# Fitting a nanobody to a ProQ/FinO domain

Charged side chains lie beside hydrophobic ones on this largely helical site of a ProQ/FinO domain-containing protein from *Vitreoscilla filiformis*. How can a binder cover the nonpolar surface without stranding charges away from water?

Target sequence: MVEAYKTWREYHPLAVGIFPDVRRIATGKGYSVRVAEKLIDMHTKRTKYVQALAQGGQRFRLDGTPDGEVTAEQREAAAQRLARRVEREAQSSNAG

Starting nanobody: DVQLVESGGGSVQAGGSLRLSCAASGKLSSNYAMGWFRQAPGKEREGVAAGSRGGGPPYYADSVKGRFTVSLDNAENTVYLQMNSLKPEDTALYYCAAGSGSYDYIGGYGIWFYWGQGTQVTVSS

Here is the predicted structure of the unmutated complex.
Amino acid sequence: MVEAYKTWREYHPLAVGIFPDVRRIATGKGYSVRVAEKLIDMHTKRTKYVQALAQGGQRFRLDGTPDGEVTAEQREAAAQRLARRVEREAQSSNAG
Amino acid sequence: DVQLVESGGGSVQAGGSLRLSCAASGKLSSNYAMGWFRQAPGKEREGVAAGSRGGGPPYYADSVKGRFTVSLDNAENTVYLQMNSLKPEDTALYYCAAGSGSYDYIGGYGIWFYWGQGTQVTVSS
Repeated sequence: MVEAYKTWREYHPLAVGIFPDVRRIATGKGYSVRVAEKLIDMHTKRTKYVQALAQGGQRFRLDGTPDGEVTAEQREAAAQRLARRVEREAQSSNAG
Repeated sequence: DVQLVESGGGSVQAGGSLRLSCAASGKLSSNYAMGWFRQAPGKEREGVAAGSRGGGPPYYADSVKGRFTVSLDNAENTVYLQMNSLKPEDTALYYCAAGSGSYDYIGGYGIWFYWGQGTQVTVSS
């Protein structure tokens, strides 16, 4: 479904307005709008996606068209989120 | 499928208070985030405050911390923005939004599924 799109598979930052595109694809294949919401929620929580935001750069629609940017504030917040995840993993490894 | 209806905007003198409300029609999952954005003429839209229905800590823009409070009423699918100590620079069109429940909503510019039409807030000196 959305996995057919390079922007999605390669975890490029998504356009802020991407939801209508994902909704259209999901409902066109007979899935509910709730599936489209969950796909975005799950995808954007993944470490690879948060890493892409921390690198910054352009945001893209599913067809690869640039649409917006990851702002400096957004990049910094993603980096902090990643640092928290690394810290939690290190603490779990050391808990013995 | 979800429509957002804002209310509570208006005009107020500097130092005053306003409370914005935004009710969502339709069902939102327990993991939705709802939040507030604003846009002044000639400026980019910016995130103001956001909360998660799942209960994570709220997000606030630095310019409003300590003055604005976001809260959610999950039973009524409603988000509020209590705005205290208002300044002329808070003048803007305020939008309600609902989106992914992850509080990785970076600066309010993350992925938002639904948007309201906006309610005007005007703060005079």

All structures, and all verdicts on whether a mutation helps or harms binding, come from computation rather than measurement. Numbering is sequential along each chain, not by antibody convention. Each design mutates the baseline, the best nanobody so far, and its mutations carry forward only if it ranks higher.

## The CDR3 loop

What happens on changing glycine 101 to isoleucine, isoleucine 106 to tyrosine and isoleucine 111 to valine? The design ranks lower and has no reliable pose. In the baseline, binder Ile106 rests on target Ala77, and Ile111 on target Leu14, Ile18 and Ile40. Resizing either could spoil the fit.

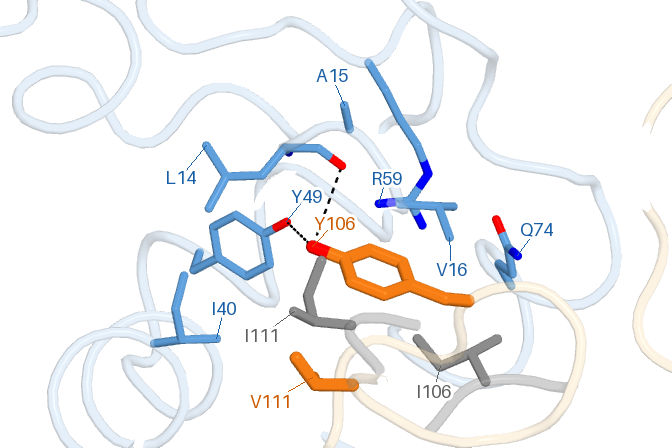
Isoleucine 111 to valine and isoleucine 106 to tyrosine, old side chains gray and new orange, with target residues including Leu14 and Ile40 in blue. The close-ups each come from a single predicted structure, whose polar contacts are dashed; the text counts only contacts that most of the models share.

What about glycine 99 to arginine, tyrosine 105 to histidine and glycine 108 to aspartate? Predicted binding is stronger, making this the baseline. None of the old residues made steady contact. In a shifted pose, Arg99 forms a salt bridge with target Asp41, His105 packs against target Ala77, and Asp108 grazes target Arg81. Binder Ser100 switches its hydrogen bond from target Asp41 to Glu37, and binder Tyr109 engages target Leu53 and Arg59. Charge pairing plausibly helps, though no mutation is isolated.

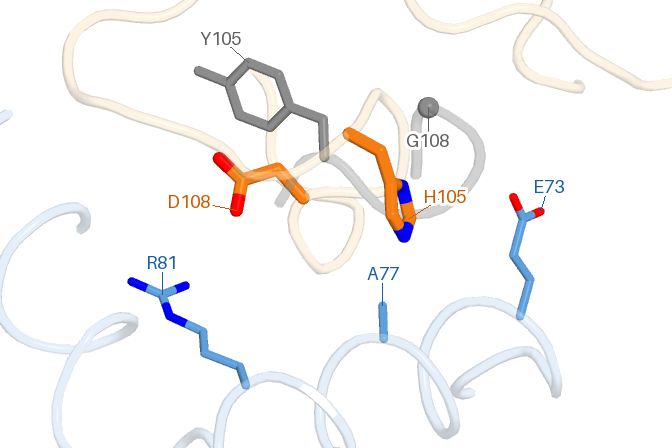
Tyrosine 105 to histidine and glycine 108 to aspartate near target Ala77 and Arg81, with the old binder overlaid on the new pose.

How do isoleucine 111 to serine, phenylalanine 113 to tyrosine and tyrosine 114 to leucine fare? Far worse, with no convincing placement. The original residues together cover target Leu14, Val16, Ile18, Phe19 and Ile40, and binder Tyr114 hydrogen-bonds to target Glu37. Adding hydroxyls against hydrophobic surface while removing one with a partner is probably costly.

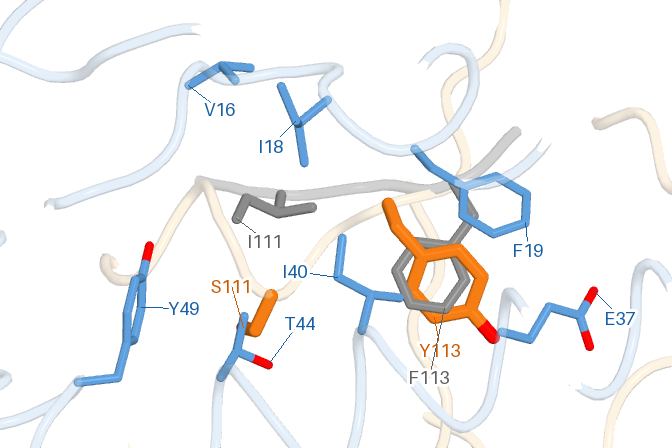
Isoleucine 111 to serine and phenylalanine 113 to tyrosine beside target Ile18, Phe19 and Ile40.

What follows from histidine 105 to arginine, aspartate 108 to glutamate and glycine 110 to glutamine? Predicted binding is much weaker and the pose uncertain. Binder His105 lay against target Ala77, Asp108 near target Arg81, and Gly110 near target Val16, Arg59 and Gln74. Longer side chains may not fit.

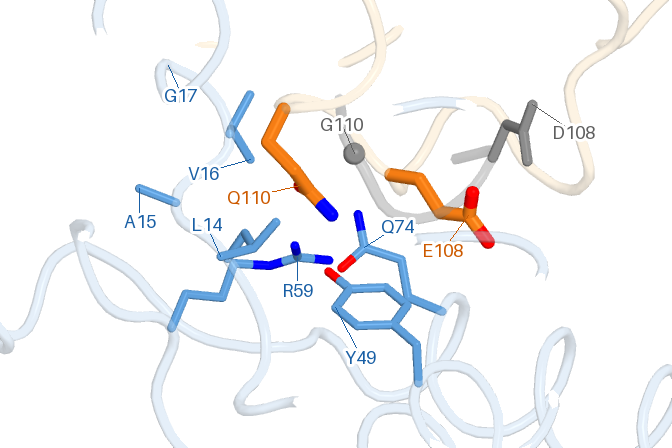
Glycine 110 to glutamine and aspartate 108 to glutamate, overlaid on the earlier pose near target Val16, Arg59 and Gln74.

## Around the rim

Where do alanine 33 to valine, serine 102 to asparagine and isoleucine 106 to leucine leave the design? It ranks higher and becomes the baseline. Binder positions 33 and 106 have no lasting contact before or after, while 102 trades a hydrogen bond to target Lys45 for a glancing touch. Some packing elsewhere disappears too, so the contacts do not explain the gain.

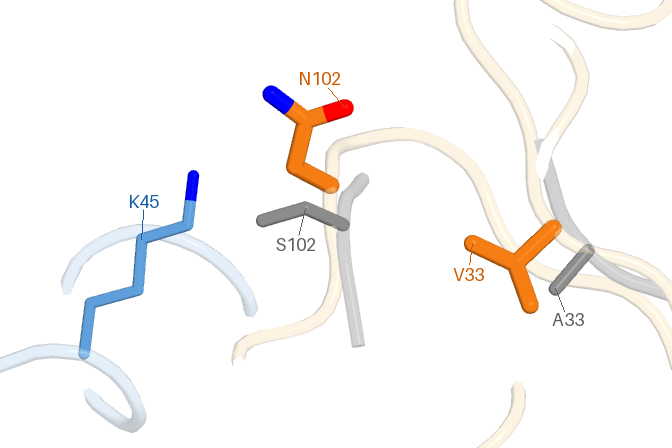
Serine 102 to asparagine and alanine 33 to valine, with target Lys45.

What does tyrosine 59 to phenylalanine do in CDR2? It weakens predicted binding. Removing the hydroxyl ends a faint contact with target Glu73, suggesting that even this marginal polar contact contributes.

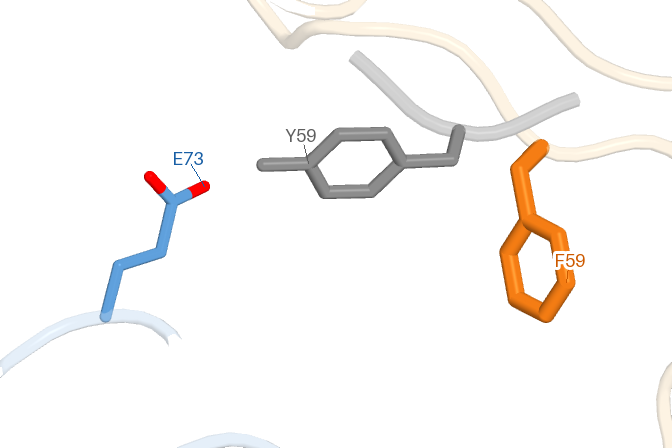
Tyrosine 59 to phenylalanine near target Glu73.

## CDR3 glycines and their neighbours

What comes of glycine 107 to serine, glycine 110 to phenylalanine and isoleucine 111 to serine? The design ranks far lower, without a dependable pose. Binder Gly107 skimmed target Leu53 and Arg81, and Gly110 target Val16 and Arg59. Their replacements may crowd the loop, while serine is unlikely to reproduce Ile111's packing against target Leu14 and Ile18.

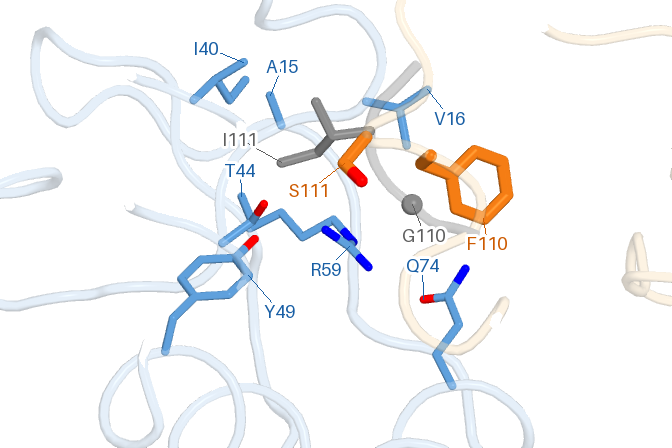
Isoleucine 111 to serine and glycine 110 to phenylalanine near target Val16, Ile40 and Arg59.

And glycine 101 to aspartate, glycine 107 to leucine and glycine 110 to alanine? This design ranks worse. Where the glycines touched little or nothing, Asp101 pairs with target Arg34, Leu107 meets target Glu73 and Gln74, and Ala110 meets target Leu14. But the shifted pose pulls binder Ile111 off target Leu14 and Ile18, and Asp101 sits near the target's negative Glu37 and Asp41. These costs may outweigh the new contacts.

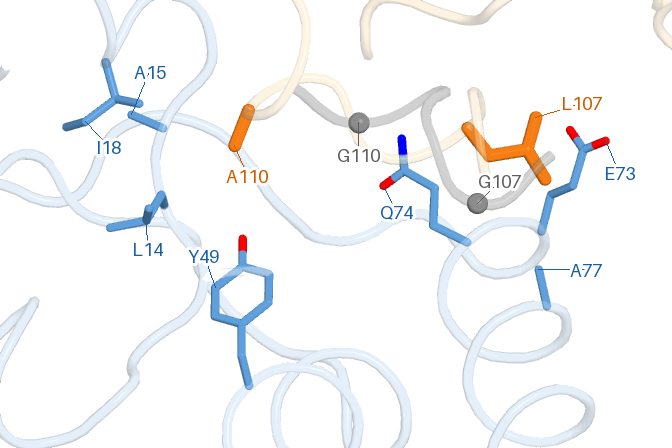
Glycine 110 to alanine and glycine 107 to leucine near target Leu14, Glu73 and Gln74, with the old binder overlaid on the new pose.

How does the nanobody respond to tyrosine 59 to threonine, asparagine 102 to serine and aspartate 104 to tyrosine? Its predicted binding is far weaker. The salt bridge from binder Asp104 to target Arg81 vanishes, as do light touches on target Glu73 and Lys45. The pose moves and binder Tyr103 reaches target Arg81, but a neutral ring may be a poor substitute for a carboxylate.

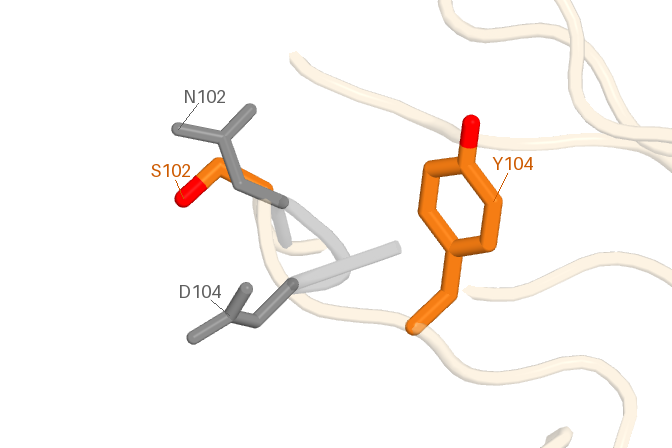
Aspartate 104 to tyrosine and asparagine 102 to serine, with the old binder overlaid on the new pose.

What results from glycine 101 to leucine, glycine 110 to phenylalanine and tryptophan 112 to tyrosine? A lower rank. Binder position 101 stays unengaged and 112 still brushes target Val16 and Phe19. Phe110 gains packing against target Gln74, but the binder shifts and its Tyr114 leaves target Phe19, possibly an unfavorable trade.

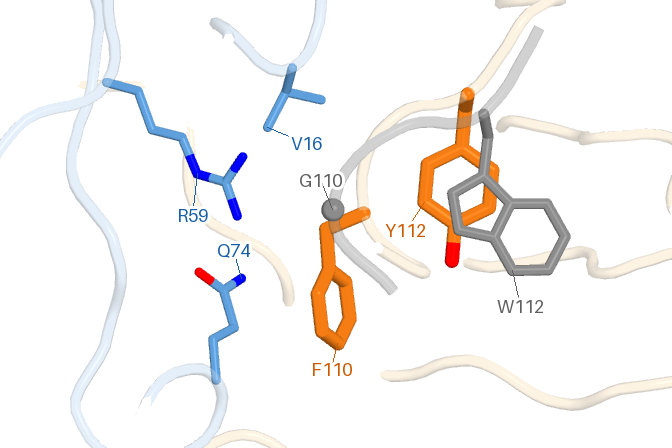
Glycine 110 to phenylalanine and tryptophan 112 to tyrosine near target Val16, Arg59 and Gln74.

## The helix carrying target Glu37

What is the effect of tyrosine 32 to serine in CDR1? The design ranks worse. Neither residue holds a steady target contact here, and binder Tyr59 gains a hydrogen bond to target Glu73, so the contacts leave the loss unexplained.

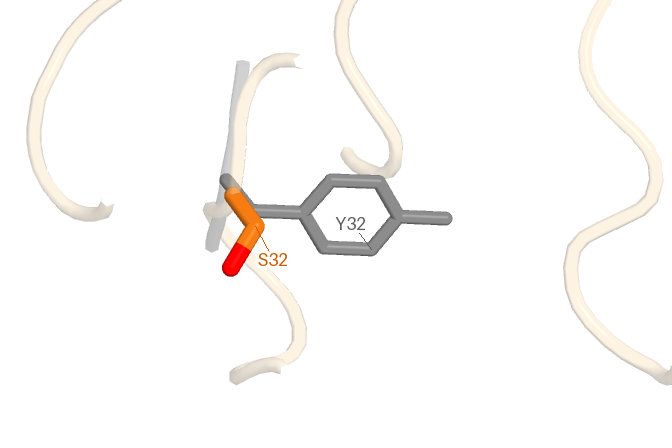
Tyrosine 32 to serine, with no target residue close enough to draw.

What about glycine 101 to arginine, leucine 106 to isoleucine and phenylalanine 113 to proline? Predicted binding is much weaker, and no trustworthy pose emerges. Of the old residues, only Phe113 engaged the target, at its Phe19, Glu37 and Ile40. Proline removes that aromatic surface and constrains the backbone, making it the likeliest cause.

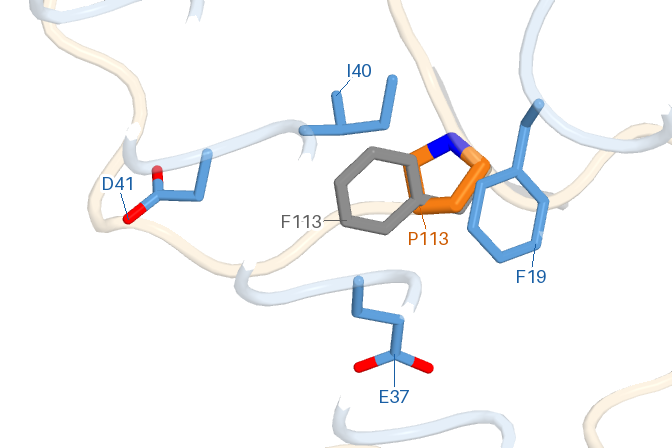
Phenylalanine 113 to proline beside target Phe19, Glu37 and Ile40.

How does serine 100 to tyrosine fare? It ranks better and joins the baseline. Serine hydrogen-bonded to target Glu37, whereas tyrosine lies across target Glu37, Lys38 and Asp41. Charged side chains have carbon stems on which a ring can rest, which may explain the gain. Binder Tyr32 also regains target Glu37, and the backbone of binder Asn102 hydrogen-bonds to target Lys45.

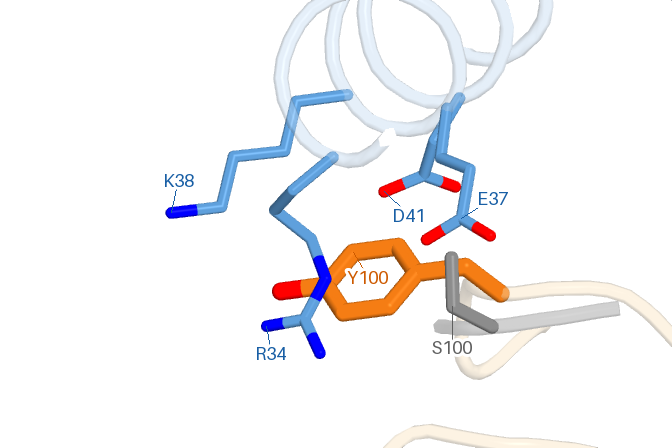
Serine 100 to tyrosine beside target Arg34, Glu37, Lys38 and Asp41.

## The hydrophobic patch and nearby arginines

What follows from histidine 105 to tyrosine, glycine 110 to asparagine and isoleucine 111 to phenylalanine? The design ranks far lower. Tyr105 and Asn110 gain hydrogen bonds to the target backbone, but binder position 111 moves from target Leu14 and Ile18 to Thr44 and Tyr49. Binder Asp108 swaps target Arg81 for Arg59, and binder Arg99 approaches the target's positive Lys45. Extra bulk may force this rearrangement.

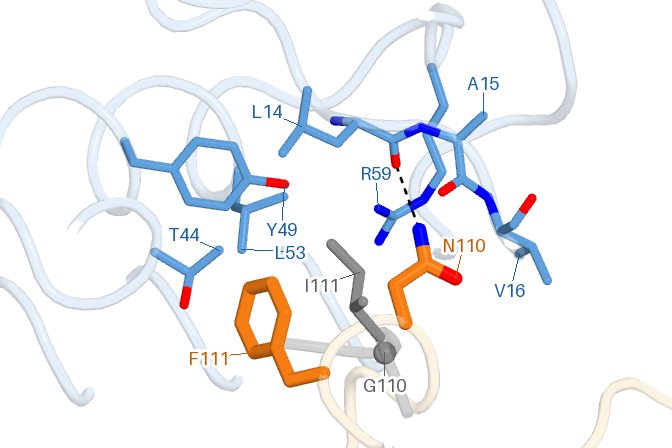
Isoleucine 111 to phenylalanine and glycine 110 to asparagine near target Leu14, Val16, Thr44 and Tyr49.

And tyrosine 103 to proline, aspartate 104 to alanine and aspartate 108 to threonine? Predicted binding weakens sharply. Binder Asp104 formed salt bridges with target Arg81 and Arg88, and Asp108 with the same Arg81. Ala104 loses contact and Thr108 only skims the surface. Lost charge pairing is the probable cause, though proline at the noncontacting position 103 could also distort the loop.

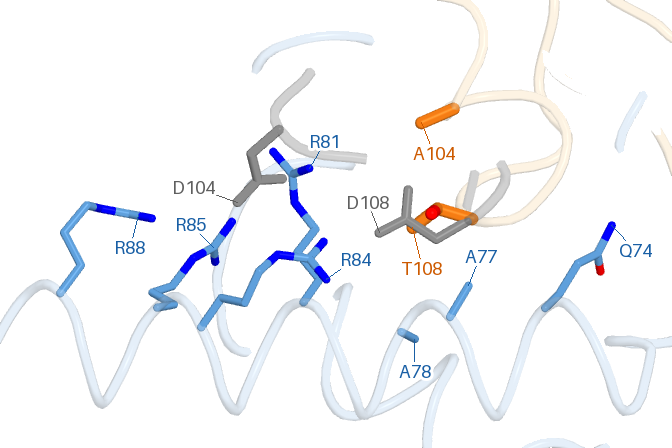
Aspartate 108 to threonine and aspartate 104 to alanine near target Arg81, Arg84, Arg85 and Arg88.

## Where CDR1 meets CDR3

What happens with tyrosine 32 to phenylalanine, tyrosine 103 to lysine and phenylalanine 113 to isoleucine? The design ranks much worse. Phe32 still rests on target Glu37 but lacks the hydrogen bond, Ile113 misses target Ile40, and binder position 103 remains unengaged. The pose shifts, separating binder Arg99 from target Asp41. Any of these losses could contribute.

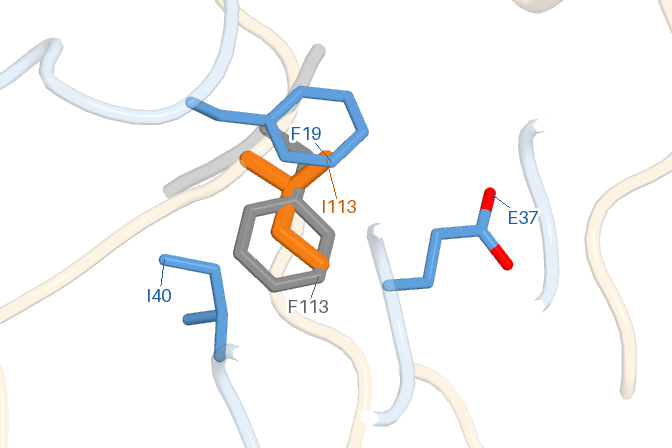
Phenylalanine 113 to isoleucine beside target Phe19, Glu37 and Ile40.

What does tyrosine 32 to methionine do alone? Predicted binding is far weaker, with no settled pose. Methionine lacks the ring and hydroxyl that met target Glu37. Since serine also ranked worse when that contact was absent, tyrosine may additionally support the binder's loop structure.

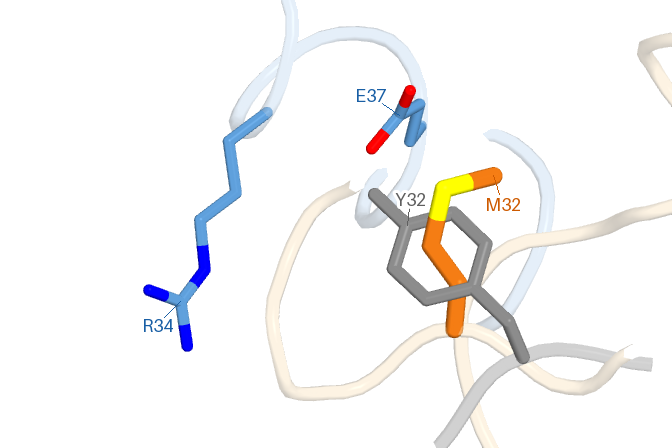
Tyrosine 32 to methionine near target Arg34 and Glu37.

## The whole interface

The best design is the one that introduces Tyr100, retaining Val33, Arg99, Asn102, His105, Leu106 and Asp108. It ranks far above the start, and its predicted interface is moderately confident.

Final nanobody: DVQLVESGGGSVQAGGSLRLSCAASGKLSSNYVMGWFRQAPGKEREGVAAGSRGGGPPYYADSVKGRFTVSLDNAENTVYLQMNSLKPEDTALYYCAARYGNYDHLGDYGIWFYWGQGTQVTVSS

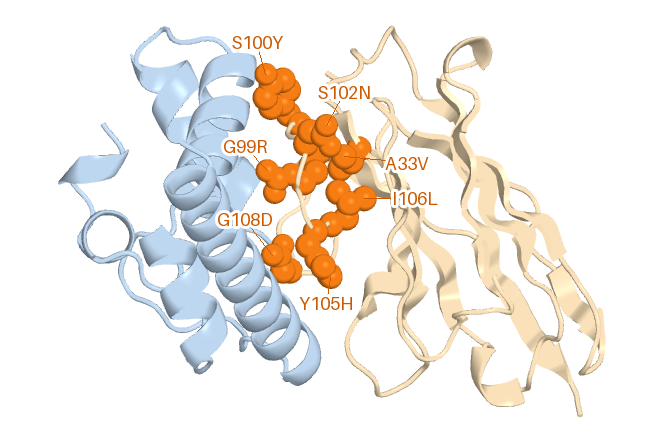
The final complex, target pale blue and binder pale orange, with side chains that differ from the start as orange spheres.

The predictions favor a binder that covers target Leu14, Ile18, Phe19 and Ile40 with isoleucine at 111 and aromatic rings at 113 and 114. Binder tyrosines at 32 and 114 hydrogen-bond to target Glu37, and another at 100 lies along that helix. Charges are matched locally: binder Arg99 faces target Asp41, while binder Asp104 and Asp108 meet the target's Arg81 region, where binder Tyr109 also packs.

Because most mutations come in groups, the direct evidence is clearest for the binder's tyrosines at 32, 59 and 100. More tentatively, the predictions favor keeping its glycines at 101, 107 and 110, and avoiding neutral replacements for its two aspartates, polar or resized side chains at 111 and 113, and new contacts that displace the hydrophobic packing.